The target is a DUF2505 domain-containing protein from Actinomycetes.

Target sequence: MQISESFVYPAPVELVFEMMTDEDFQSQVCVATFAISHSVEITFDGPDRAAVHTSREMPTKGFPDYAKRIVGMSITANQTIVYDDPDEEGVRFGNMRISMGHAPVGLIGSIVLTPTAEDHTKVEVLGELTSSIPLIGNKIVEAAAPLVTAGIHKERETGLAWLTRV

Starting nanobody (VHH), numbered sequentially along the chain: EVQLVESGGGVVQPGGSLRLSCAASGFTISNYSLYWYRQAAGIERELIASISSDGTTVYVDSVKGRFTISRDNSENTMYLQMNSLRAEDTGLYYCARGDSGSTSKRERKAYWGQGTLVTVSS

Predicted complex (target, then binder):
């Protein structure tokens, strides 16, 4: 199942990248998604390349019964985004992966930061949400997709607040 | 000299509407991003809406669907149409201009107006 979200931050691409590679910002996003616990690890290779790793423990209390039987009482979501150097137009590409511990669902995709106007940045999140379970995998993916989308929307809200403080 | 002057604030009942104006002088707005900020008593200024030079708009969730930002380059003026006003919309409204050429490592600078007061009460 394809996940596709697009929105605009009212900030230059350099500030958006700085936010995306900020430990406190990533921690605030984890808290905003109601994680029981979380960790953030960010490593840089020069000024513009970074690996952003987050791990979140999420309760399964609200999951459908068929999903709970597969994933158990809690789930660990591990997300990694690896940002490359910006291109000649200032566009920043992030290779994104999400895994759910032992759960048979994951996401492979990208996050792209594009300067669209002097003080604005377009954010495009594109991913493929898949399951390794035959037959029932589509139902698991269908149940997970709204949760992934809600997480992206929560990150957008957190980012708007972060970037617009005076 | 760059100046931004807000007008159109006033007292309105809940559910009412107001239109704010931000008249610019000393520069041509056509090449700049423009912003509306709100400051309630005891709170830091917060962005509520922005409009880029190419017309792209951004709204915070608390005003989305109720407020509309626009620009008229021929009048060198930005507007904020505020509908379905509520008590929590009370505050001092500022317009601002973005700082051309800012980078992630530099403090962002903006030119600000003096503000126009909006009061929503019965």
């Amino acid at each position: 199942m394809q996940i596709s979200e697009s929105f605009v931050y009212p900030a230059p691409v350099e500030l958006v990248f700085e936010m995306m590679t900020d430990e406190d910002f990533q921690s605030q996003v984890c808290v905003a998604t109601f994680a029981i616990s979380h960790s953030v690890e960010i490593t840089f290779d020069g000024p513009d390349r970074a690996a952003v790793h987050t791990s979140r423990e999420m309760p399964t209390k609200g999951f459908p019964d068929y999903a709970k039987r597969i994933v158990g009482m809690s789930i660990t979501a591990n997300q990694t985004i690896v940002y490359d150097d910006p291109d000649e137009e200032g566009v920043r590409f992030g290779n994104m992966r999400i895994s759910m511990g032992h759960a048979p669902v994951g996401l492979i995709g990208s996050i792209v930061l594009t300067p669209t106007a002097e003080d604005h940045t377009k954010v495009e999140v594109l991913g493929e949400l898949t399951s390794s379970i035959p037959l029932i995998g589509n139902k698991i993916v269908e149940a997970a997709a709204p949760l992934v989308t809600a997480g992206i929307h929560k990150e957008r809200e957190t980012g708007l607040a972060w970037l617009t403080r005076v | 000299e760059v100046q931004l002057v807000e007008s159109g604030g006033g007292v309105v009942q809940p559910g009412g509407s107001l239109r704010l104006s931000c008249a610019a002088s000393g520069f041509t707005i056509s090449n700049y991003s423009l912003y509306w900020y709100r400051q309630a008593a005891g709170i830091e200024r917060e962005l509520i809406a922005s409009i880029s030079s190419d017309g792209t708009t951004v709204y915070v969730d608390s005003v989305k669907g109720r407020f509309t930002i626009s620009r008229d380059n021929s009048e060198n003026t930005m507007y904020l149409q505020m509908n379905s006003l509520r008590a929590e919309d009370t505050g001092l409204y500022y317009c601002a201009r973005g700082d051309s050429g800012s980078t992630s490592k530099r403090e962002r600078k903006a030119y600000w107006g003096q503000g126009t007061l909006v009061t929503v009460s019965s």

All structures and binding outcomes here are computed predictions, with no experimental measurements behind them.

The first mutant carries T103E, in CDR3 of the binder, where the threonine makes no lasting contact with the target. The mutation probably makes no real difference to binding. The glutamate finds no partner either, which may be why its charge is tolerated. The starting design remains the baseline.

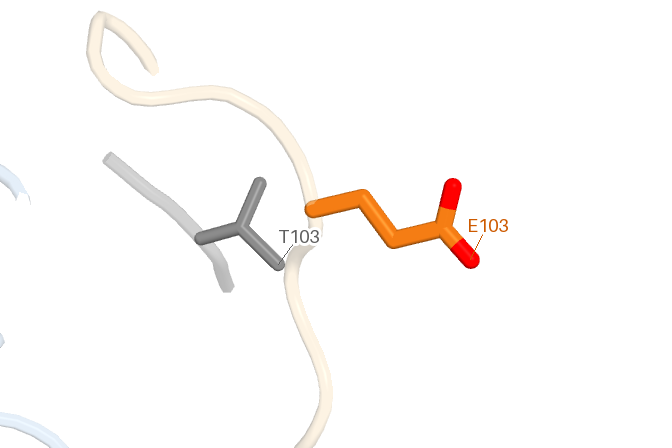
T103E, with the old side chain in gray and the new one in orange; target residues, blue in the close-ups, are too distant to appear here. Here and below, any dashes link polar atoms that lie close in one sampled model; the text goes by what most predictions agree on, which may be fewer bonds.

S104N and K105I alter neighboring CDR3 residues: S104 grazes target L15, and K105 grazes target E18. Compared with the baseline, this mutant is predicted to be the stronger binder. N104 has no steady contact, whereas I105 rests against target E14 and L15; elsewhere, binder S33 loses its hydrogen bond to target H120. A branched hydrocarbon covering the helical leucine is a plausible source of the gain, although the two mutations are not tested separately. Both enter the baseline.

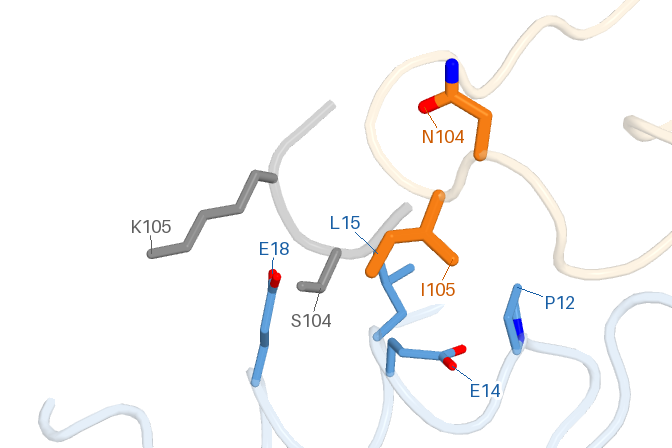
S104N and K105I beside target P12, E14, L15 and E18.

The next mutant combines S52L with R106K. In CDR2, S52 lies against target H120, while R106 in CDR3 has no consistent partner. With these mutations included, the binder is expected to fall far short of the baseline. No reliable bound arrangement emerges. Since R106K keeps the charge of a noncontacting residue, the likelier cause is leucine crowding the histidine.

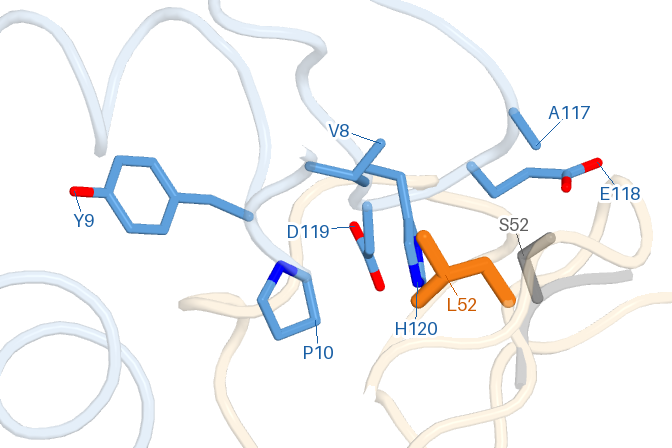
S52L superimposed on the baseline complex, near target V8 to P10 and A117 to H120.

S102G and R106S replace two CDR3 residues that do not steadily touch the target. This form of the binder is predicted to grip about as tightly as the baseline, and is not kept. Neither new residue engages the target, though binder I105 gains a contact with target T164. The arginine at 106 appears dispensable, which strengthens the suspicion against S52L.

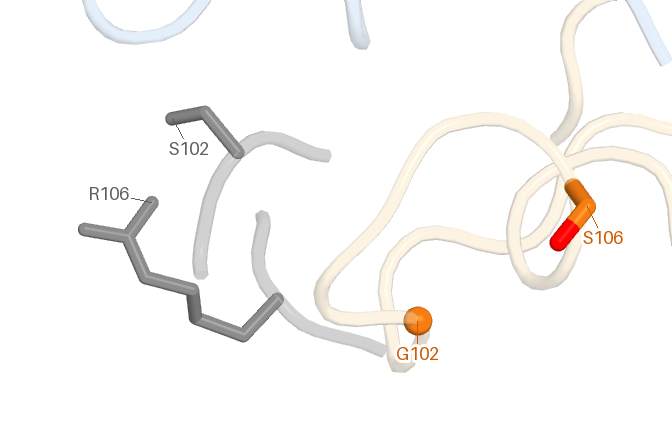
S102G and R106S, with no target residue near enough to draw.

Y35V and S53H change CDR1 and CDR2 together. Y35 lightly touches target P10, D119 and H120, and S53 brushes target A117 and E118. After these mutations, the binder likely binds far more loosely. It cannot be placed on the target with confidence. Valine may leave a gap where the ring sat, or histidine may be too bulky at 53. Both mutations are dropped.

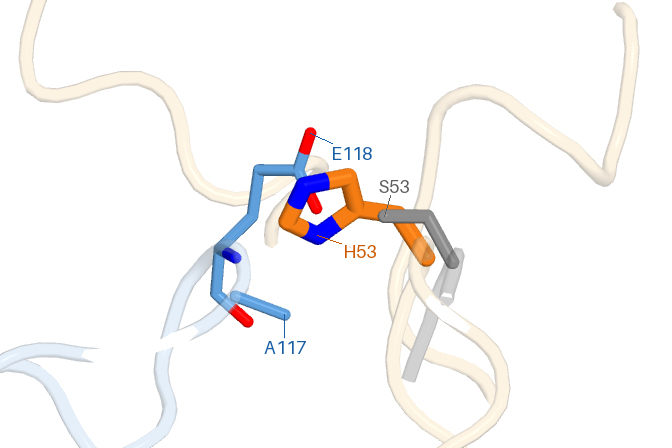
S53H overlaid on the baseline complex beside target A117 and E118.

Y35M replaces the same tyrosine, this time with S52R at the serine that meets target H120. The predicted effect on target engagement is a large reduction. No convincing complex forms in the model. Methionine lacks the flat ring and hydroxyl of tyrosine, and arginine needs far more room than serine, so either could be responsible.

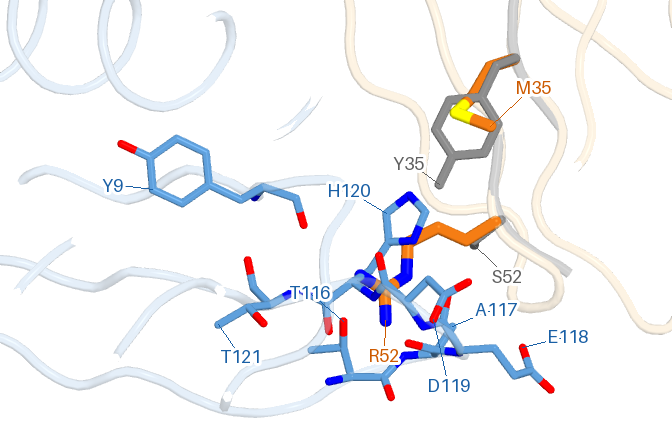
Y35M and S52R overlaid on the baseline complex, with target Y9 and T116 to T121.

I105D exchanges the isoleucine lying against target E14 and L15 for aspartate. This mutation probably impairs binding severely. The model gives no dependable placement, but the chemistry suggests a reason: aspartate offers the leucine little nonpolar surface and brings a negative charge near target E14 and E18. The baseline keeps I105.

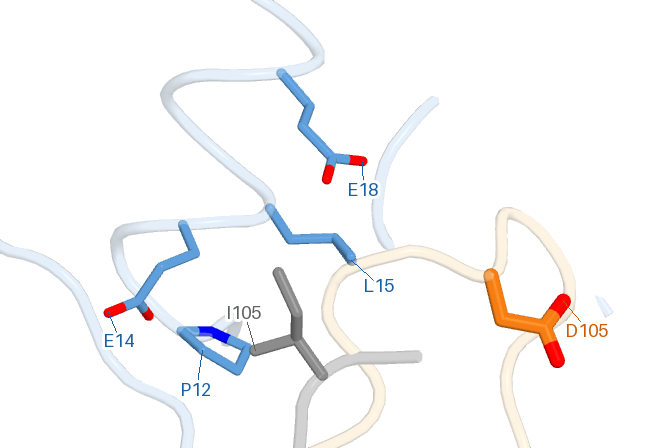
I105D superimposed on the baseline complex, facing target P12, E14, L15 and E18.

D99E lengthens an acidic CDR3 side chain that only skims target D119. Against the baseline, the mutant is probably an equally good binder. E99 holds no steady contact, while binder N104 now leans on target L15. Exchanging one peripheral acid for another seems to matter little, and the baseline is unchanged.

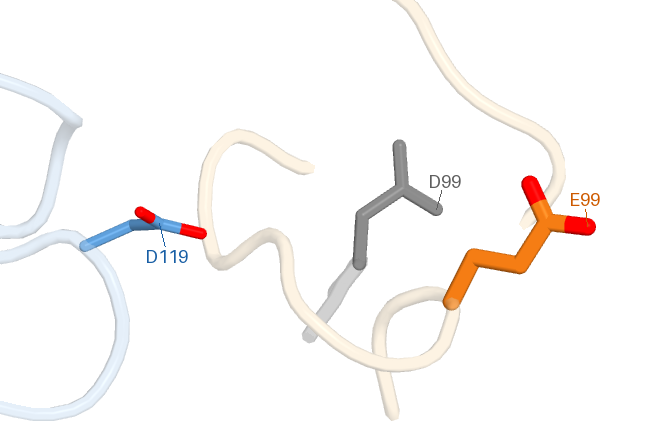
D99E beside target D119.

S33R alters a CDR1 serine that hydrogen-bonds to the backbone of target E118. With this mutation present, the binder is expected to underperform the baseline by a wide margin. No trustworthy binding mode is found. A serine hydroxyl bonds at short range, and the long arginine probably can neither reproduce that geometry nor fit so close to the target loop.

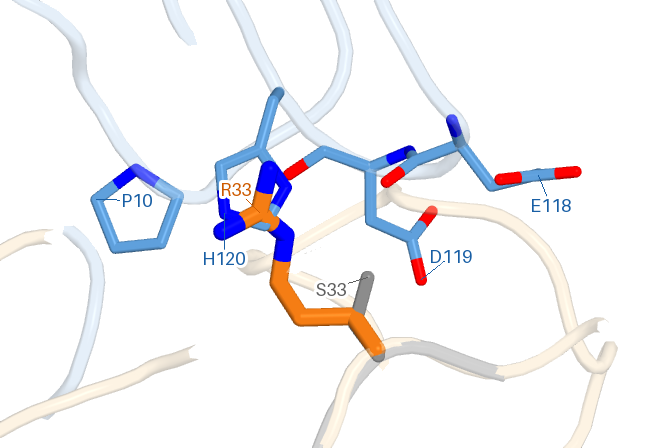
S33R placed on the baseline complex, with target P10, E118, D119 and H120.

S52A removes the hydroxyl from the residue against target H120, and N104S restores the starting serine at a position with no stable contact. This form of the binder is predicted to grip the target more tightly. A52 still meets H120, S104 has no steady partner, and the hydrogen bond from binder S33 to H120 returns. A small side chain at 52 may let the histidine settle closely, consistent with the poor showing of the leucine and arginine mutants, but N104S may also contribute. Both mutations pass into the baseline.

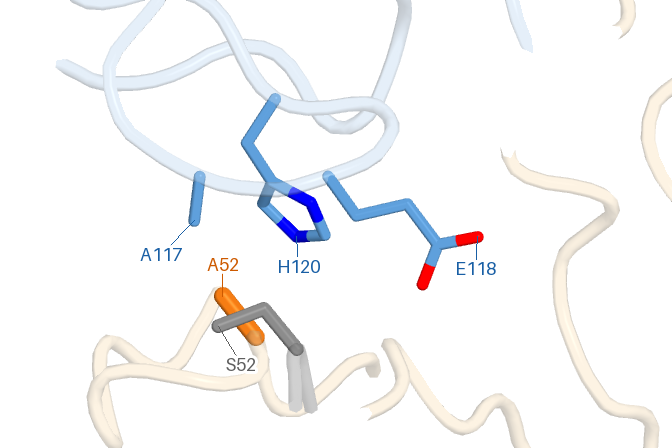
S52A beside target A117, E118 and H120.

Y35R is paired with T56I. In the current baseline, Y35 presses against target H120, and T56 in CDR2 against V8 on a target strand. After these mutations, binding is likely much looser. The bound structure is too uncertain to yield contacts. Every mutant lacking Y35 has fared badly, which suggests that the tyrosine matters, although each also carries a second mutation.

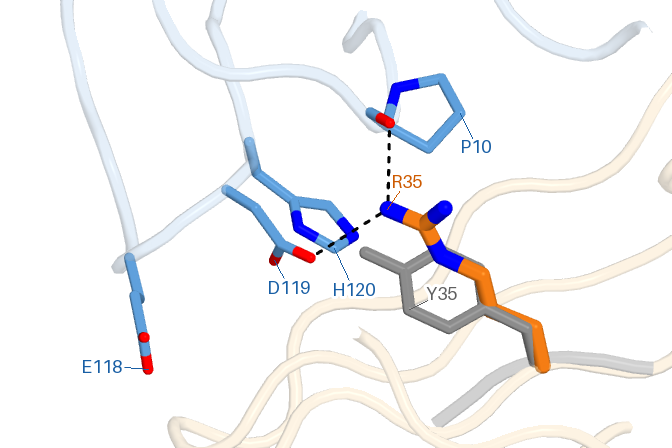
Y35R among target P10, E118, D119 and H120.

T103R and E107G make CDR3 more positive. T103 now grazes target L15, and E107 has no regular partner. Predicted target engagement is reduced relative to the baseline. R103 makes no lasting contact, and G107 only brushes L15. Binder S100 loses its contact with target E118, and binder R108 loses both its packing against target P12 and its salt bridge to target D119. The added flexibility or altered charge may disturb the loop, so that peripheral mutations cost contacts elsewhere. Neither is retained.

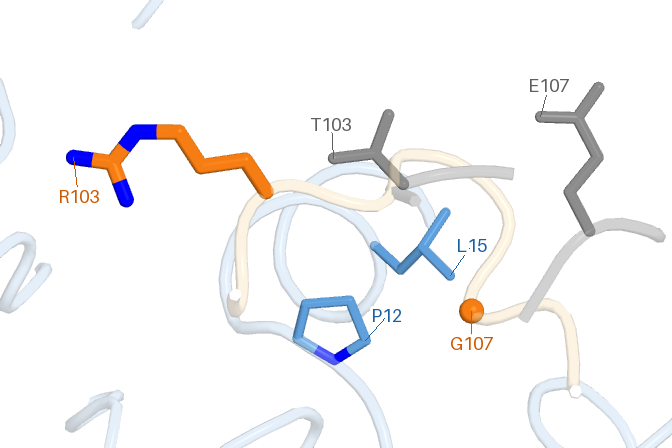
T103R and E107G with target P12 and L15.

D99P and I105A also lie in CDR3, where D99 is now without a steady contact and I105 rests on target L15. Together they probably weaken binding greatly. P99 just reaches target E118 and D119, and A105 merely skims target P12. Binder S100 and R108 again lose their packing against target E118 and P12, respectively. Alanine is presumably too short to cover L15, and proline may also distort the loop. The baseline stands.

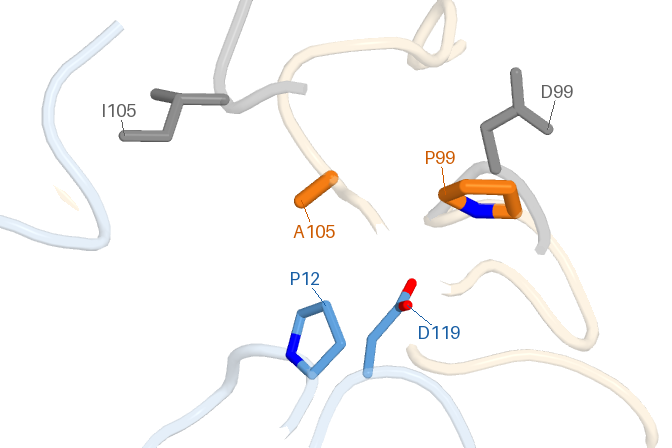
D99P and I105A with target P12 and D119.

V58Y changes a CDR2 valine that sits against target V8 and P10. Compared with the baseline, this mutant is probably a far weaker binder. It adopts no well-defined position on the target. The nonpolar patch seems to suit a compact side chain, with too little room for a tyrosine ring.

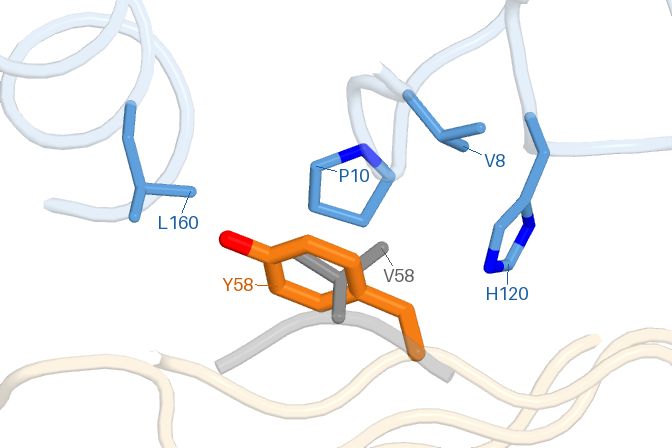
V58Y with target V8, P10, H120 and L160.

V58P replaces the same valine, alongside S102N at a CDR3 position with no persistent contact. With this pair included, the binder is expected to lag far behind the baseline. Again, no credible complex is obtained. Position 102 tolerated glycine earlier, so proline is the stronger suspect: it lacks a backbone NH and may deform the segment that meets target V8 and P10.

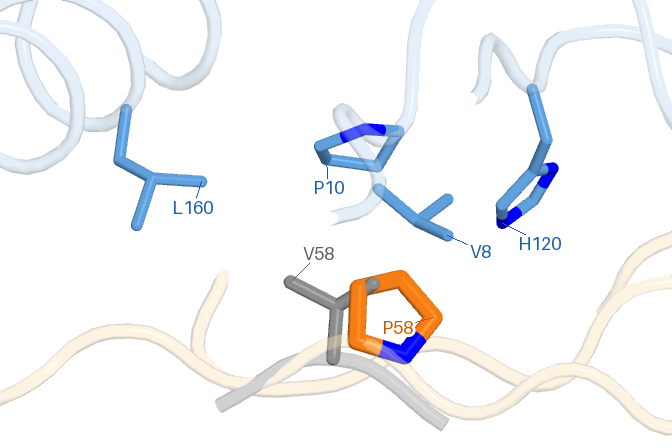
V58P with target V8, P10, H120 and L160.

G98Y places an aromatic side chain at a CDR3 glycine that lightly touches target D119. This form of the binder is predicted to grip far more tightly, and becomes the baseline. Y98 itself only grazes target D119 and T164, too little to explain the gain. However, binder Y35 now lies against target P10 and hydrogen-bonds to the backbones of P10 and D119. The new ring may act indirectly by steadying Y35, outweighing the packing that binder S100 and R108 lose against target E118 and P12.

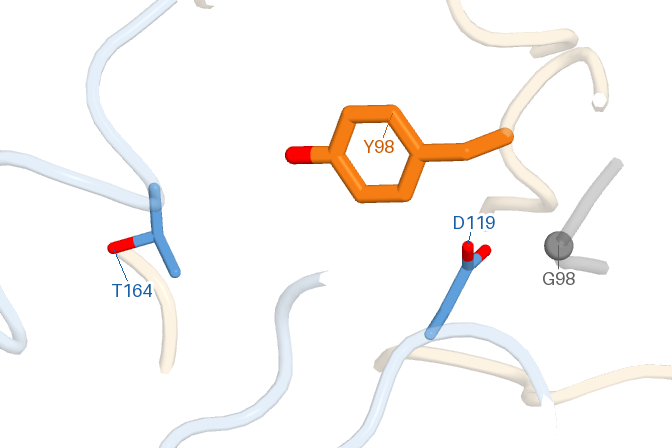
G98Y beside target D119 and T164.

The best design overall carries S52A, G98Y and K105I, and is predicted to bind far better than the starting nanobody.

Final sequence: EVQLVESGGGVVQPGGSLRLSCAASGFTISNYSLYWYRQAAGIERELIASIASDGTTVYVDSVKGRFTISRDNSENTMYLQMNSLRAEDTGLYYCARYDSGSTSIRERKAYWGQGTLVTVSS

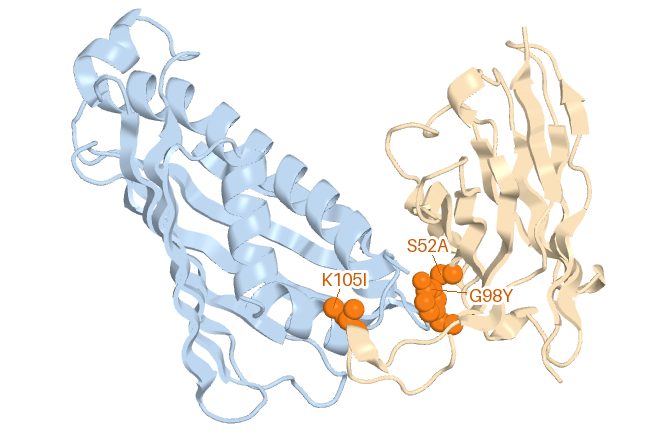
The whole final complex, with the target in pale blue, the binder in pale orange and the side chains that differ from the start as orange spheres.

The predictions favor a binder that surrounds target E118 to H120 with small side chains. Binder S33 and S50 supply hydrogen bonds to H120, and A52 fits against it. They also favor tyrosine at binder positions 35 and 98, the first bonding to the target backbone and the second perhaps supporting it. Nonpolar patches call for aliphatic residues of matching size: a compact V58 against target V8 and P10, and a longer I105 against the helical surface formed by target L15, E18, M19 and L163.

Other contacts in the final model are untested by mutation. Binder R108 and D61 form salt bridges with target D119 and R156, respectively, and the binder's framework residues Y37, R45, L47 and W112 cover target T164 and V166.

The predictions disfavor arginine at binder position 33, tyrosine or proline at 58, and aspartate at 105. Less certainly, because the mutations come in pairs, they argue against bulk at 52, replacing Y35 and shortening I105. Positions 102 and 106 appear more forgiving, but even peripheral CDR3 mutations are best judged by their effect on the contacts of the whole loop.